# Tuning an antibody against a single-stranded DNA-binding protein

The target is a single-stranded DNA-binding protein from Bacillota.

Target sequence (residues named without a prefix): MNVVNLIGRITKDIELRATESGISIVSMFVAVNNGKDKDGNEKPADFPKVYVYDKQAENVNKYCQKGSLVGITGRIKTRTWEKEDGTNGYETYISASNVQFLDPKKSDSVPLPEPDYVPEKEEEEEENNPYADFGEQIEISDEDLPF

Starting antibody Fv (heavy chain H: and light chain L:, each numbered sequentially): VH: QVQLVQSGAEVKKPGASVKVSCKASGYTITDYRMSWVRQAPGQGLEWMGVIDPKKTPKYAQKLQGRVTMTTDTSTSTAYMELRSLRSDDTAVYYCARVTMGSFDVWGQGTTVTVSS VL: DIQMTQSPSSLSASVGDRVTITCRASEDIIELFSWYQQKPGKAPKLLIYAADRLQTGVPSRFSGSGSGTDFTLTISSLQPEDFATYYCQQPYGLFTFGQGTKLEIK

Structure prediction before any mutation:
């Protein structure tokens, strides 16, 4: 059995990008509270990395921002890659199958910010995050369909 | 039941054009991208291009300028037209629905033979 | 562009054997990776998506694994109906298929 369920708040590391074939990808870190110790002090949070794909990635980017409360259902996965020095990198992450938006509805009065340019271009955006899971940014193509 | 049904086999001469149709049923064609893939006799799968009904199609570099992919939403039908046919365009042509980067539903294939 | 190196190009195996087919991507791709089966005269059929997820209606003897650059399709106990050609595919660049692996059953 490989199932993850968590509730947490999105950090400012959320970035939307697209592959050259047009798949939207969001990578983000979600702060998960661990409650308080016996003295009433907050325990350190955990910051699992979460990947979201396709239409859900677009919806996360459209409706969420830093501090948004989300519920995530998914599974734990691992990946490896070869680093520049010839050694292997290793990453554990959550592959999201469902993302629930747990904040009060935001669309009542605030439209999404509009980009300065058309996001449907053919070039990729680079993704930088503290856990560097790609050595190379991928091409951006906004061609995608939900599952 | 999701299905993709393609038009029948075609025999063409070099320099002609062919237009293959792919009728979708069991889902809304505008909700998914459509890809075209061909396979020459005895060869592997070769991706040709992808169309999102809402965006400009993308084509494989070697086919740029010779291929046009369109969608008619009123008939739920995708089309692939290949112009200036050559003998090495002889292949089976497939349409396939794209879901999260995979091709989850395929048409039955359309054989196009280019011969003098 | 992302190249897919699929191996072996062909193999023969007996009914009941465990078979492994591999693909290597020229660049790190996370997990959106697919395997297809194609029988002579038929359209390809999706077996595995997202590297390790079984498509509906596919027998549980098929499994996928891997991430990053190295991906594997495994058939745990080969059946006579598994005679086919198998293709891997990635969608991070433009869509690219591996060259194919022809599986012959002895």
């Amino acid at each position: 059995m490989n199932v993850v369920n968590l509730i947490g708040r999105i950090t400012k590391d959320i970035e939307l990008r697209a592959t050259e074939s047009g798949i939207s990808i969001v990578s983000m870190f979600v702060a998960v509270n661990n409650g308080k110790d016996k003295d009433g002090n907050e325990k350190p949070a955990d910051f699992p990395k979460v990947y979201v794909y396709d239409k859900q990635a677009e919806n996360v980017n459209k409706y969420c921002q830093k501090g948004s409360l989300v519920g995530i259902t998914g599974r734990i996965k691992t990946r490896t890659w070869e680093k520049e020095d010839g050694t292997n990198g290793y990453e554990t992450y959550i592959s999201a199958s469902n993302v629930q938006f747990l904040d009060p509805k935001k669309s009542d009065s605030v439209p999404l910010p509009e980009p300065d340019y058309v996001p449907e271009k053919e070039e990729e955006e680079e993704e930088n995050n503290p856990y560097a899971d790609f050595g190379e940014q991928i091409e951006i193509s906004d061609e995608d369909l939900p599952f | 039941q999701v299905q993709l049904v393609q038009s029948g086999a075609e025999v063409k001469k070099p320099g002609a054009s062919v237009k293959v149709s792919c009728k979708a049923s069991g889902y809304t064609i505008t909700d998914y991208r459509m890809s075209w893939v061909r396979q020459a006799p005895g060869q592997g799968l070769e991706w040709m291009g992808v169309i999102d009904p809402k965006k400009t199609p993308k084509y494989a570099q070697k086919l740029q300028g010779r291929v046009t992919m369109t969608t008619d939403t009123s008939t739920s039908t995708a089309y692939m037209e290949l112009r200036s046919l050559r003998s090495d365009d002889t292949a089976v042509y497939y349409c396939a629905r794209v879901t999260m980067g995979s091709f989850d539903v395929w048409g039955q294939g359309t054989t196009v033979t280019v011969s003098s | 562009d992302i190249q897919m190196t699929q191996s072996p190009s062909s193999l023969s195996a007996s009914v009941g054997d465990r078979v492994t087919i591999t693909c290597r991507a020229s660049e790190d791709i996370i997990e959106l990776f697919s395997w297809y089966q194609q029988k002579p005269g038929k359209a390809p059929k999706l077996l595995i998506y997202a590297a390790d997820r079984l498509q509906t209606g596919v027998p549980s003897r098929f499994s996928g694994s891997g991430s990053g650059t190295d991906f594997t399709l495994t058939i745990s106990s080969l059946q006579p109906e598994d005679f086919a050609t198998y293709y891997c595919q990635q969608p991070y660049g433009l869509f690219t298929f591996g060259q194919g692996t022809k599986l012959e059953i002895k």

Every structure and outcome here reflects how a computer model sees the interface, and none was measured in a lab.

## Design 1

Mutating H:Asp52 to His, L:Arg53 to Gln and L:Gly93 to Leu makes the modelled interaction much weaker than in the starting design, our reference. No reliable pose emerges, so explanations are inferences. H:Asp52 has no steady contact to lose, and L:Arg53 sits uneasily against the like-charged Arg75. L:Gly93, in CDR-L3, hydrogen-bonds backbone to backbone with Ser21, an approach that may leave little room for leucine.

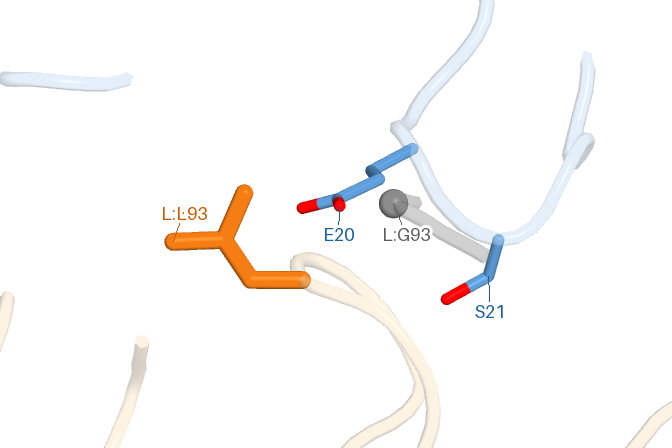
L:Gly93 to Leu near Glu20 and Ser21, with the old side chain in gray, the new one in orange and target residues in blue. Dashes in these pictures mark polar contacts in a single prediction; the discussion ignores those that don't recur across predictions.

## Design 2

With L:Leu32 to Trp and L:Leu94 to Tyr, predicted affinity decreases sharply. In the reference, L:Leu32 of CDR-L1 nestles against Ile23 and Tyr53, and L:Leu94 rests on Glu20. Larger aromatic rings could crowd either spot, but the model cannot place this antibody with confidence.

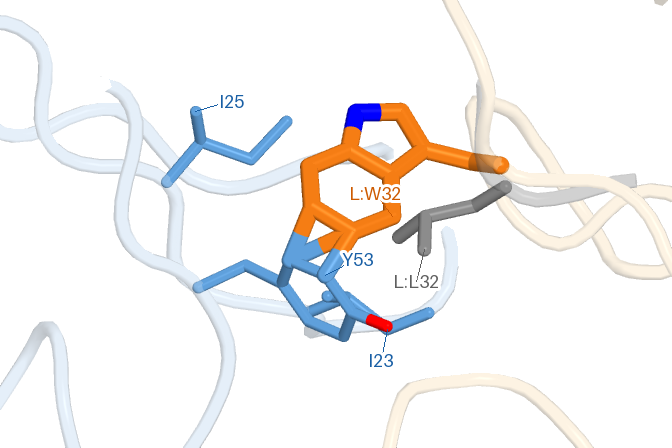
L:Leu32 to Trp beside Ile23, Ile25 and Tyr53.

## Design 3

The pair L:Glu31 to Val and L:Gly93 to Ser is predicted to bind far worse. Again the placement is uncertain. The original glutamate hydrogen-bonds to Tyr53, Tyr93 and Ser95 and forms a salt bridge with Lys77, none of which valine's side chain can do. That is a plausible cost, although the lost glycine may also matter.

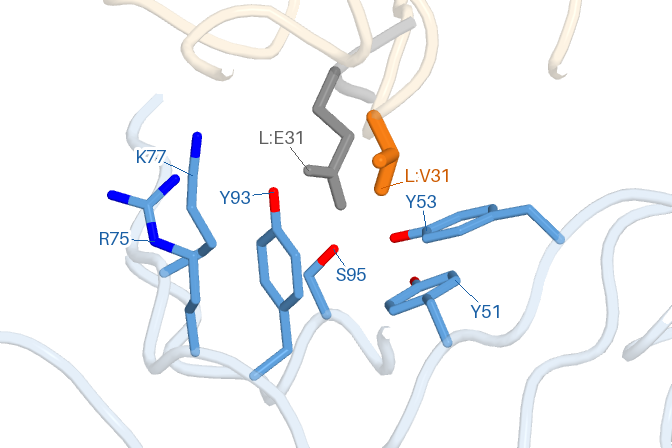
L:Glu31 to Val among Tyr53, Lys77, Tyr93 and Ser95.

## Design 4

Changing H:Tyr32 to Phe and H:Lys55 to Arg leaves predicted affinity about the same. Position 32, in CDR-H1, makes no lasting contact with either ring. In CDR-H2, the antibody's slightly different placement comes with a salt bridge from arginine to Glu58, where lysine had no partner. The new charge pair brings no evident gain, and the reference stays.

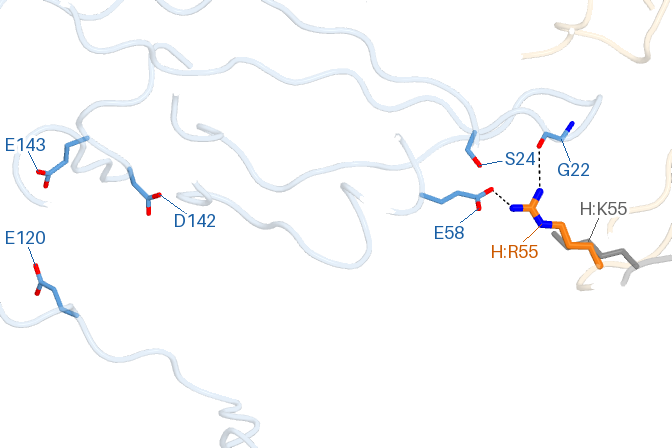
H:Lys55 to Arg, with target residues including Gly22, Ser24 and Glu58.

## Design 5

H:Thr30 to Lys together with H:Asp52 to Thr has no appreciable effect on predicted binding. The antibody settles differently, but neither position engages the target consistently before or after, which probably explains the tolerance. Neither mutation is kept.

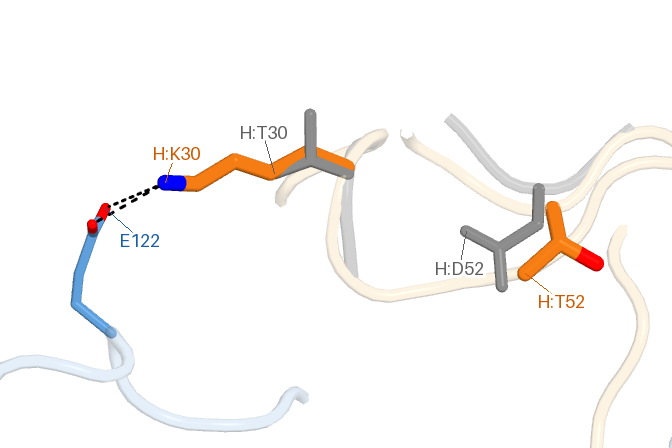
H:Asp52 to Thr and H:Thr30 to Lys, with Glu122 drawn and the old binder laid onto the new pose.

## Design 6

The modelled interaction holds steady with H:Asp52 to Gly and L:Asp52 to Tyr. The heavy-chain position remains idle. In CDR-L2, aspartate's salt bridges to Arg75 and Lys77 give way to a ring that lies against both and hydrogen-bonds to Ser95. As the complex rearranges, L:Arg53 also reaches Ala96 and Ser97. The new contacts seem to offset the lost ones, and the starting design remains the reference.

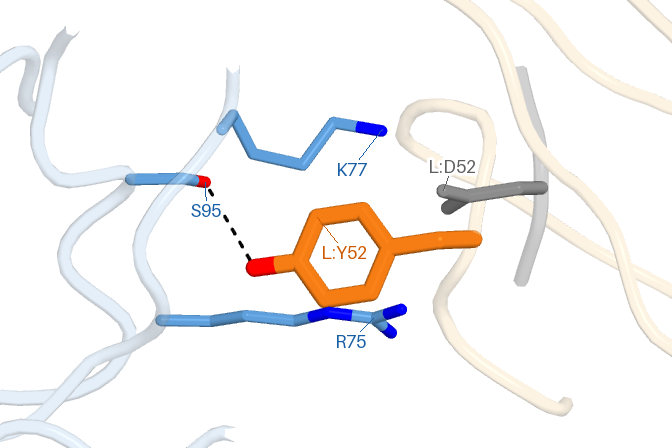
L:Asp52 to Tyr next to Arg75, Lys77 and Ser95.

## Design 7

Combining H:Arg33 to Lys with L:Pro91 to Ala is predicted to boost binding greatly. In CDR-H1, arginine's hydrogen bond to the Ser21 backbone is replaced by lysine touching Gly22 and bonding to its backbone. In CDR-L3, alanine keeps the backbone bond to Ser21 but drops proline's contacts with Thr19 and Ile23.

The antibody repositions: L:Arg53 escapes the repulsion from Arg75, and Tyr93 hydrogen-bonds to L:Ser67 instead of L:Glu31. Smaller residues may let it sit more comfortably around the Glu20–Ser21 loop, though their separate shares are unknown. This becomes the reference.

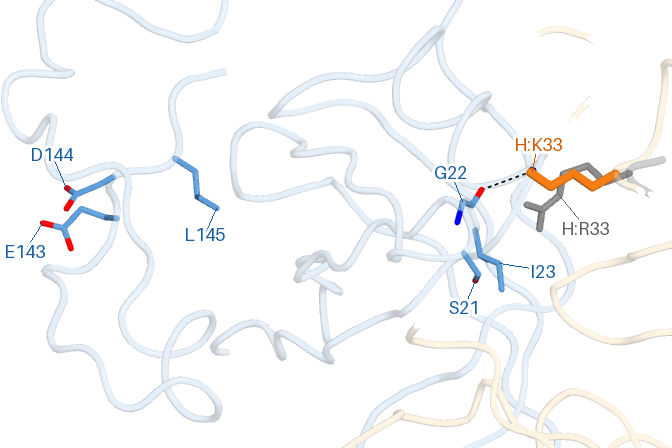
H:Arg33 to Lys near Ser21, Gly22 and Ile23.

## Design 8

Predicted affinity increases with H:Lys55 to Glu, H:Thr56 to Pro and L:Tyr92 to Met. The CDR-H2 positions have no stable contacts in either version. Methionine gives up tyrosine's contacts with Arg17 while retaining the packing against Thr19 and Ile25 and the backbone bond to Glu20. L:Glu31 regains its bond to Tyr93.

A flexible hydrophobic side chain may suit this patch, but the contacts do not identify which mutation helps. All three pass into the new reference.

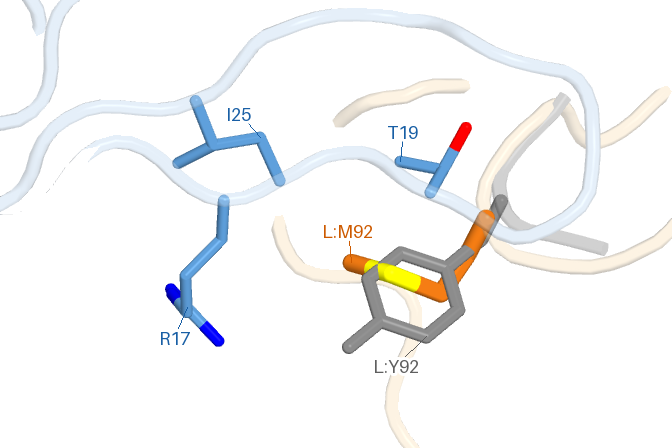
L:Tyr92 to Met alongside Arg17, Thr19 and Ile25.

## Design 9

H:Lys58 to Ser, L:Ile30 to Tyr and L:Gly93 to His make the modelled interaction much weaker. Tyrosine preserves isoleucine's contacts with Tyr51 and Arg79 and adds a hydrogen bond to Arg17. Histidine bonds to Glu20, but glycine's link to Ser21 is gone, as is the bond from H:Lys58 to the Glu20 backbone. L:Glu31 also loses its salt bridge with Lys77. The additions apparently cannot make up for the disturbed hold on the loop and strands.

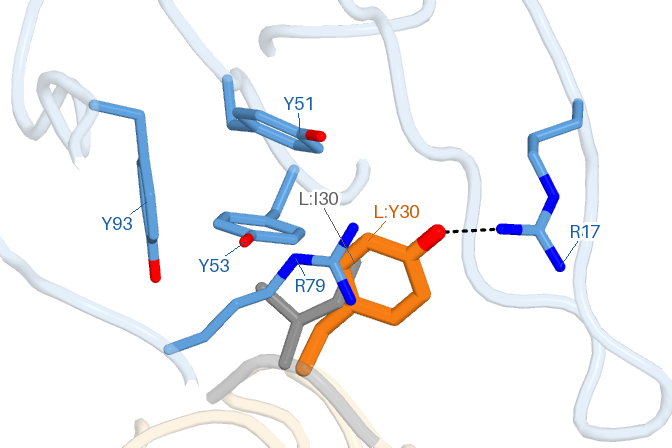
L:Ile30 to Tyr near Arg17, Tyr51 and Arg79.

## Design 10

A design carrying L:Arg53 to Leu, L:Ala91 to Val and L:Phe95 to Tyr is predicted to bind far worse. In the reference, L:Arg53 hydrogen-bonds to Ser95 and the Ala96 backbone, whereas leucine merely leans on Arg75. Valine gains Ile23 but loses the backbone bond to Thr19 that alanine makes in the reference. Tyrosine adds a bond to the Ser21 backbone. The lost polar contacts, which include the L:Glu31–Lys77 salt bridge, may outweigh these gains.

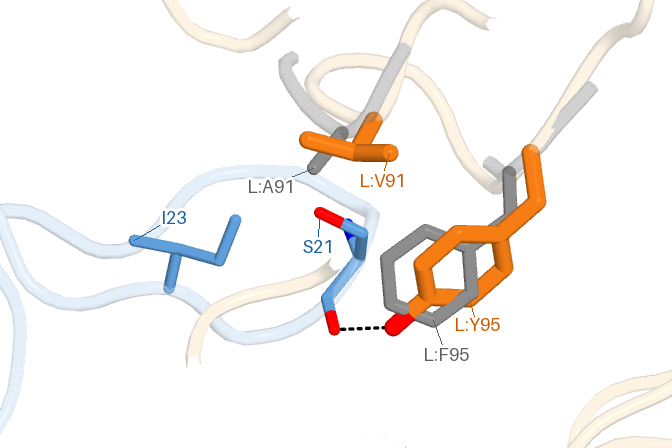
L:Ala91 to Val and L:Phe95 to Tyr beside Ser21 and Ile23.

## Design 11

Mutating L:Ile30 to Phe and L:Phe95 to Gly is predicted to diminish binding severely. The new ring at position 30 keeps Tyr51 and Arg79 and extends to Arg17, while glycine removes the ring that covered Ser21. L:Glu31 loses its Lys77 salt bridge, as it did when its neighbour was tyrosine. Either extra bulk in CDR-L1 or the gap in CDR-L3 could be responsible.

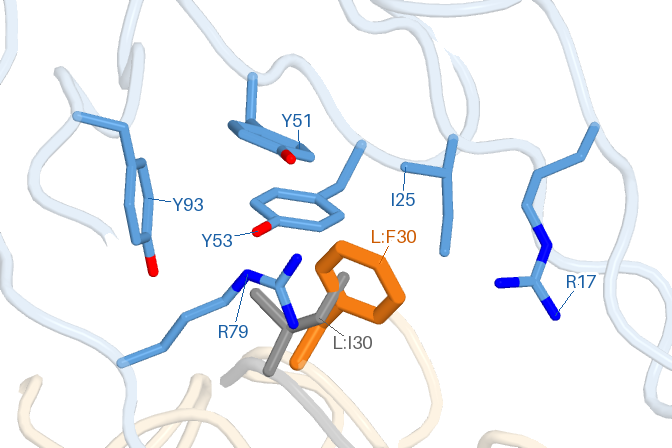
L:Ile30 to Phe with Arg17, Tyr51 and Arg79.

## Design 12

With H:Met100 to Phe, L:Ala50 to Trp and L:Asp52 to Asn, predicted affinity decreases steeply. In CDR-H3, phenylalanine touches Asp54 and Leu145 but lacks methionine's Tyr53 contact and backbone bond to Asp54. L:Trp50 bonds to Lys77 through its backbone, and asparagine trades the Arg75 and Lys77 salt bridges for a hydrogen bond to Lys77.

The antibody moves, leaving L:Arg53 near both positive residues. Since design 6 tolerated losing the aspartate, the added bulk is a reasonable suspect.

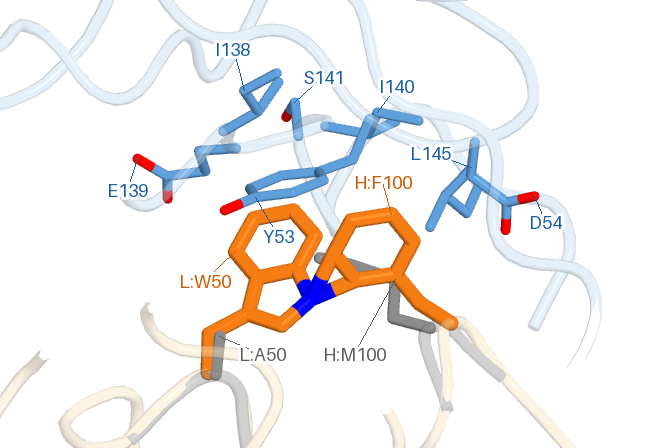
H:Met100 to Phe and L:Ala50 to Trp, with Tyr53, Asp54 and Leu145 drawn and the old binder laid onto the new pose.

## Design 13

The modelled interaction gets weaker with H:Lys58 to Asn and L:Arg53 to Ile. Asparagine only grazes Glu20, where lysine reached the backbone. Isoleucine rests on Arg75 and abandons Ser95, Ala96 and Ser97. Both mutations shorten a long hydrogen-bond donor, which suggests that reach matters, and the L:Glu31–Lys77 salt bridge disappears too.

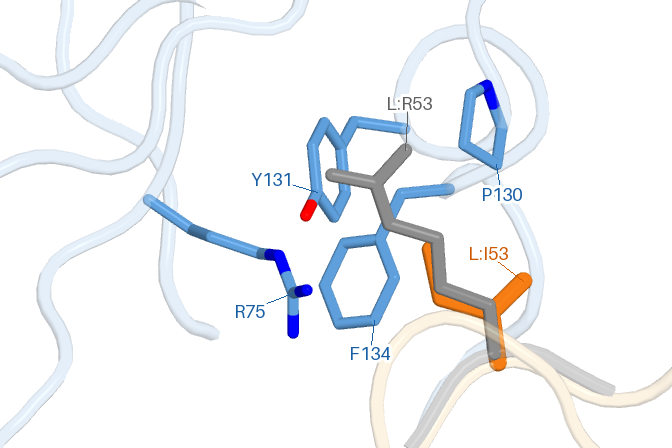
L:Arg53 to Ile, with Arg75, Tyr131 and Phe134 drawn and the old binder laid onto the new pose.

## Design 14

H:Asp31 to Gly, H:Lys33 to Arg and L:Asp28 to Ala produce a large drop in predicted affinity. The restored arginine looks well connected, bonding to the Gly22 backbone and forming salt bridges with Asp54 and Glu58. However, position 31 loses its backbone bond to Lys55, and L:Ala28 gives up both the Arg79 salt bridge and the contact with Trp81. With these losses alongside it, the arginine's own effect cannot be judged.

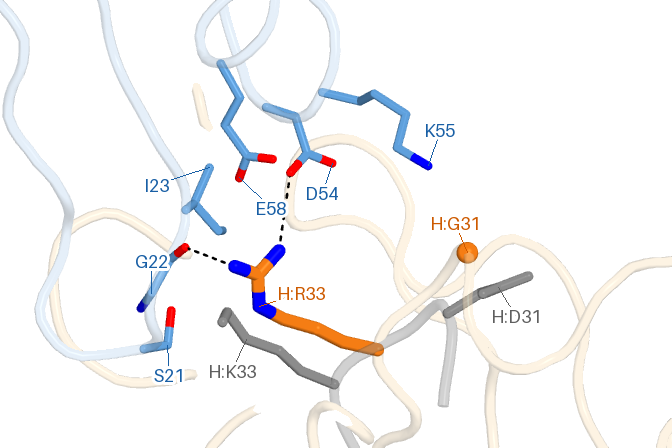
H:Lys33 to Arg and H:Asp31 to Gly near Gly22, Asp54, Lys55 and Glu58.

## Design 15

Changing L:Arg53 to Lys and L:Ala91 to Asp is predicted to diminish binding. Lysine keeps the charge but not the bonds to Ser95 and Ala96, and ends up near the positive Arg75. Aspartate holds the backbone bond to Ser21 but loses Thr19, and a charge so close to Ile23 may be unwelcome. L:Gly93 and H:Met100 also lose their backbone bonds to the target.

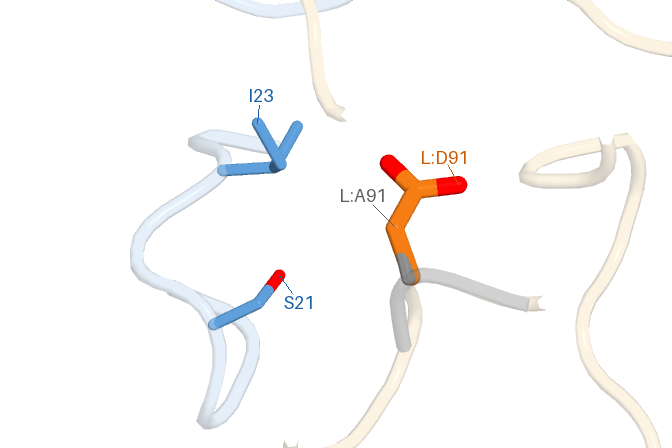
L:Ala91 to Asp beside Ser21 and Ile23, with the old binder laid onto the new pose.

## Design 16

The combination of H:Lys33 to Tyr, L:Leu94 to Pro and L:Phe95 to Trp is predicted to bind much worse. Tyrosine spreads from Gly22 to Ile23, Lys55 and Glu58, proline stays against Glu20, and tryptophan adds Ile23 to the Ser21 contact. Meanwhile H:Lys58 releases the Glu20 backbone and H:Met100 no longer lies against Asp54. Larger rings around the loop may gain surface while displacing better contacts.

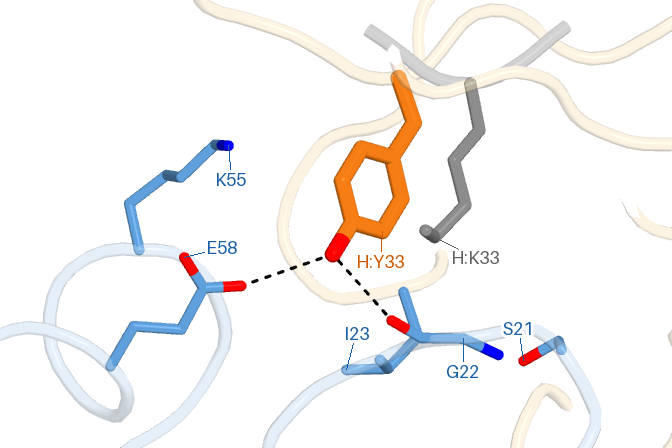
H:Lys33 to Tyr among Gly22, Ile23, Lys55 and Glu58.

## What this target wants

Design 8 is the best overall. It carries H:Arg33 to Lys, H:Lys55 to Glu, H:Thr56 to Pro, L:Pro91 to Ala and L:Tyr92 to Met. It is predicted to bind far better than the starting antibody, though its modelled interface is only moderately certain.

Final sequence: VH: QVQLVQSGAEVKKPGASVKVSCKASGYTITDYKMSWVRQAPGQGLEWMGVIDPKEPPKYAQKLQGRVTMTTDTSTSTAYMELRSLRSDDTAVYYCARVTMGSFDVWGQGTTVTVSS VL: DIQMTQSPSSLSASVGDRVTITCRASEDIIELFSWYQQKPGKAPKLLIYAADRLQTGVPSRFSGSGSGTDFTLTISSLQPEDFATYYCQQAMGLFTFGQGTKLEIK

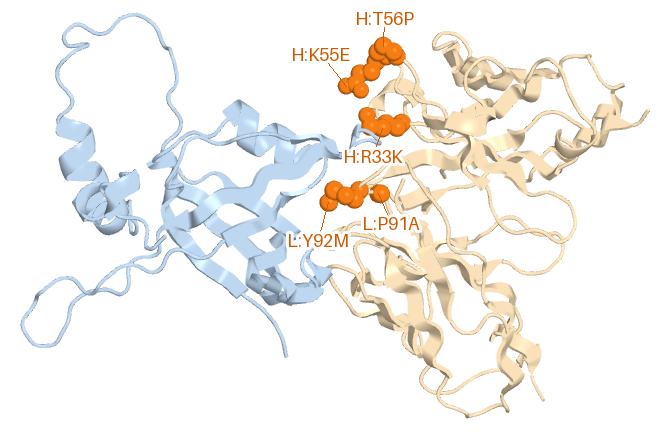
The whole final complex, with the target in pale blue, the binder in pale orange and side chains that differ from the start as orange spheres.

Because mutations came in groups, the preferences for individual positions are inferences. Around Thr19 to Gly22, the predictions favor a close fit built on backbone hydrogen bonds. That means small residues at L:Ala91 and L:Gly93, flexible hydrophobic packing from L:Met92, and L:Leu94 and L:Phe95 covering the loop, with H:Lys33 and H:Lys58 reaching in.

Across the target's strands, they favor acidic L:Asp28 and L:Glu31 facing Arg79 and Lys77. L:Asp52 pairs with Arg75 and Lys77, although tyrosine appears tolerated there. L:Arg53 supplies a long donor for Ser95 and Ala96, while the nonaromatic hydrophobic L:Ile30, L:Leu32 and H:Met100 cover Tyr51 and Tyr53.

The predictions argue against replacing L:Gly93, enlarging L:Ala91, putting aromatic rings at those three hydrophobic positions, or sacrificing established polar contacts for new ones. Against this target, extra contacts repeatedly come with weaker predicted binding when the existing network is disturbed.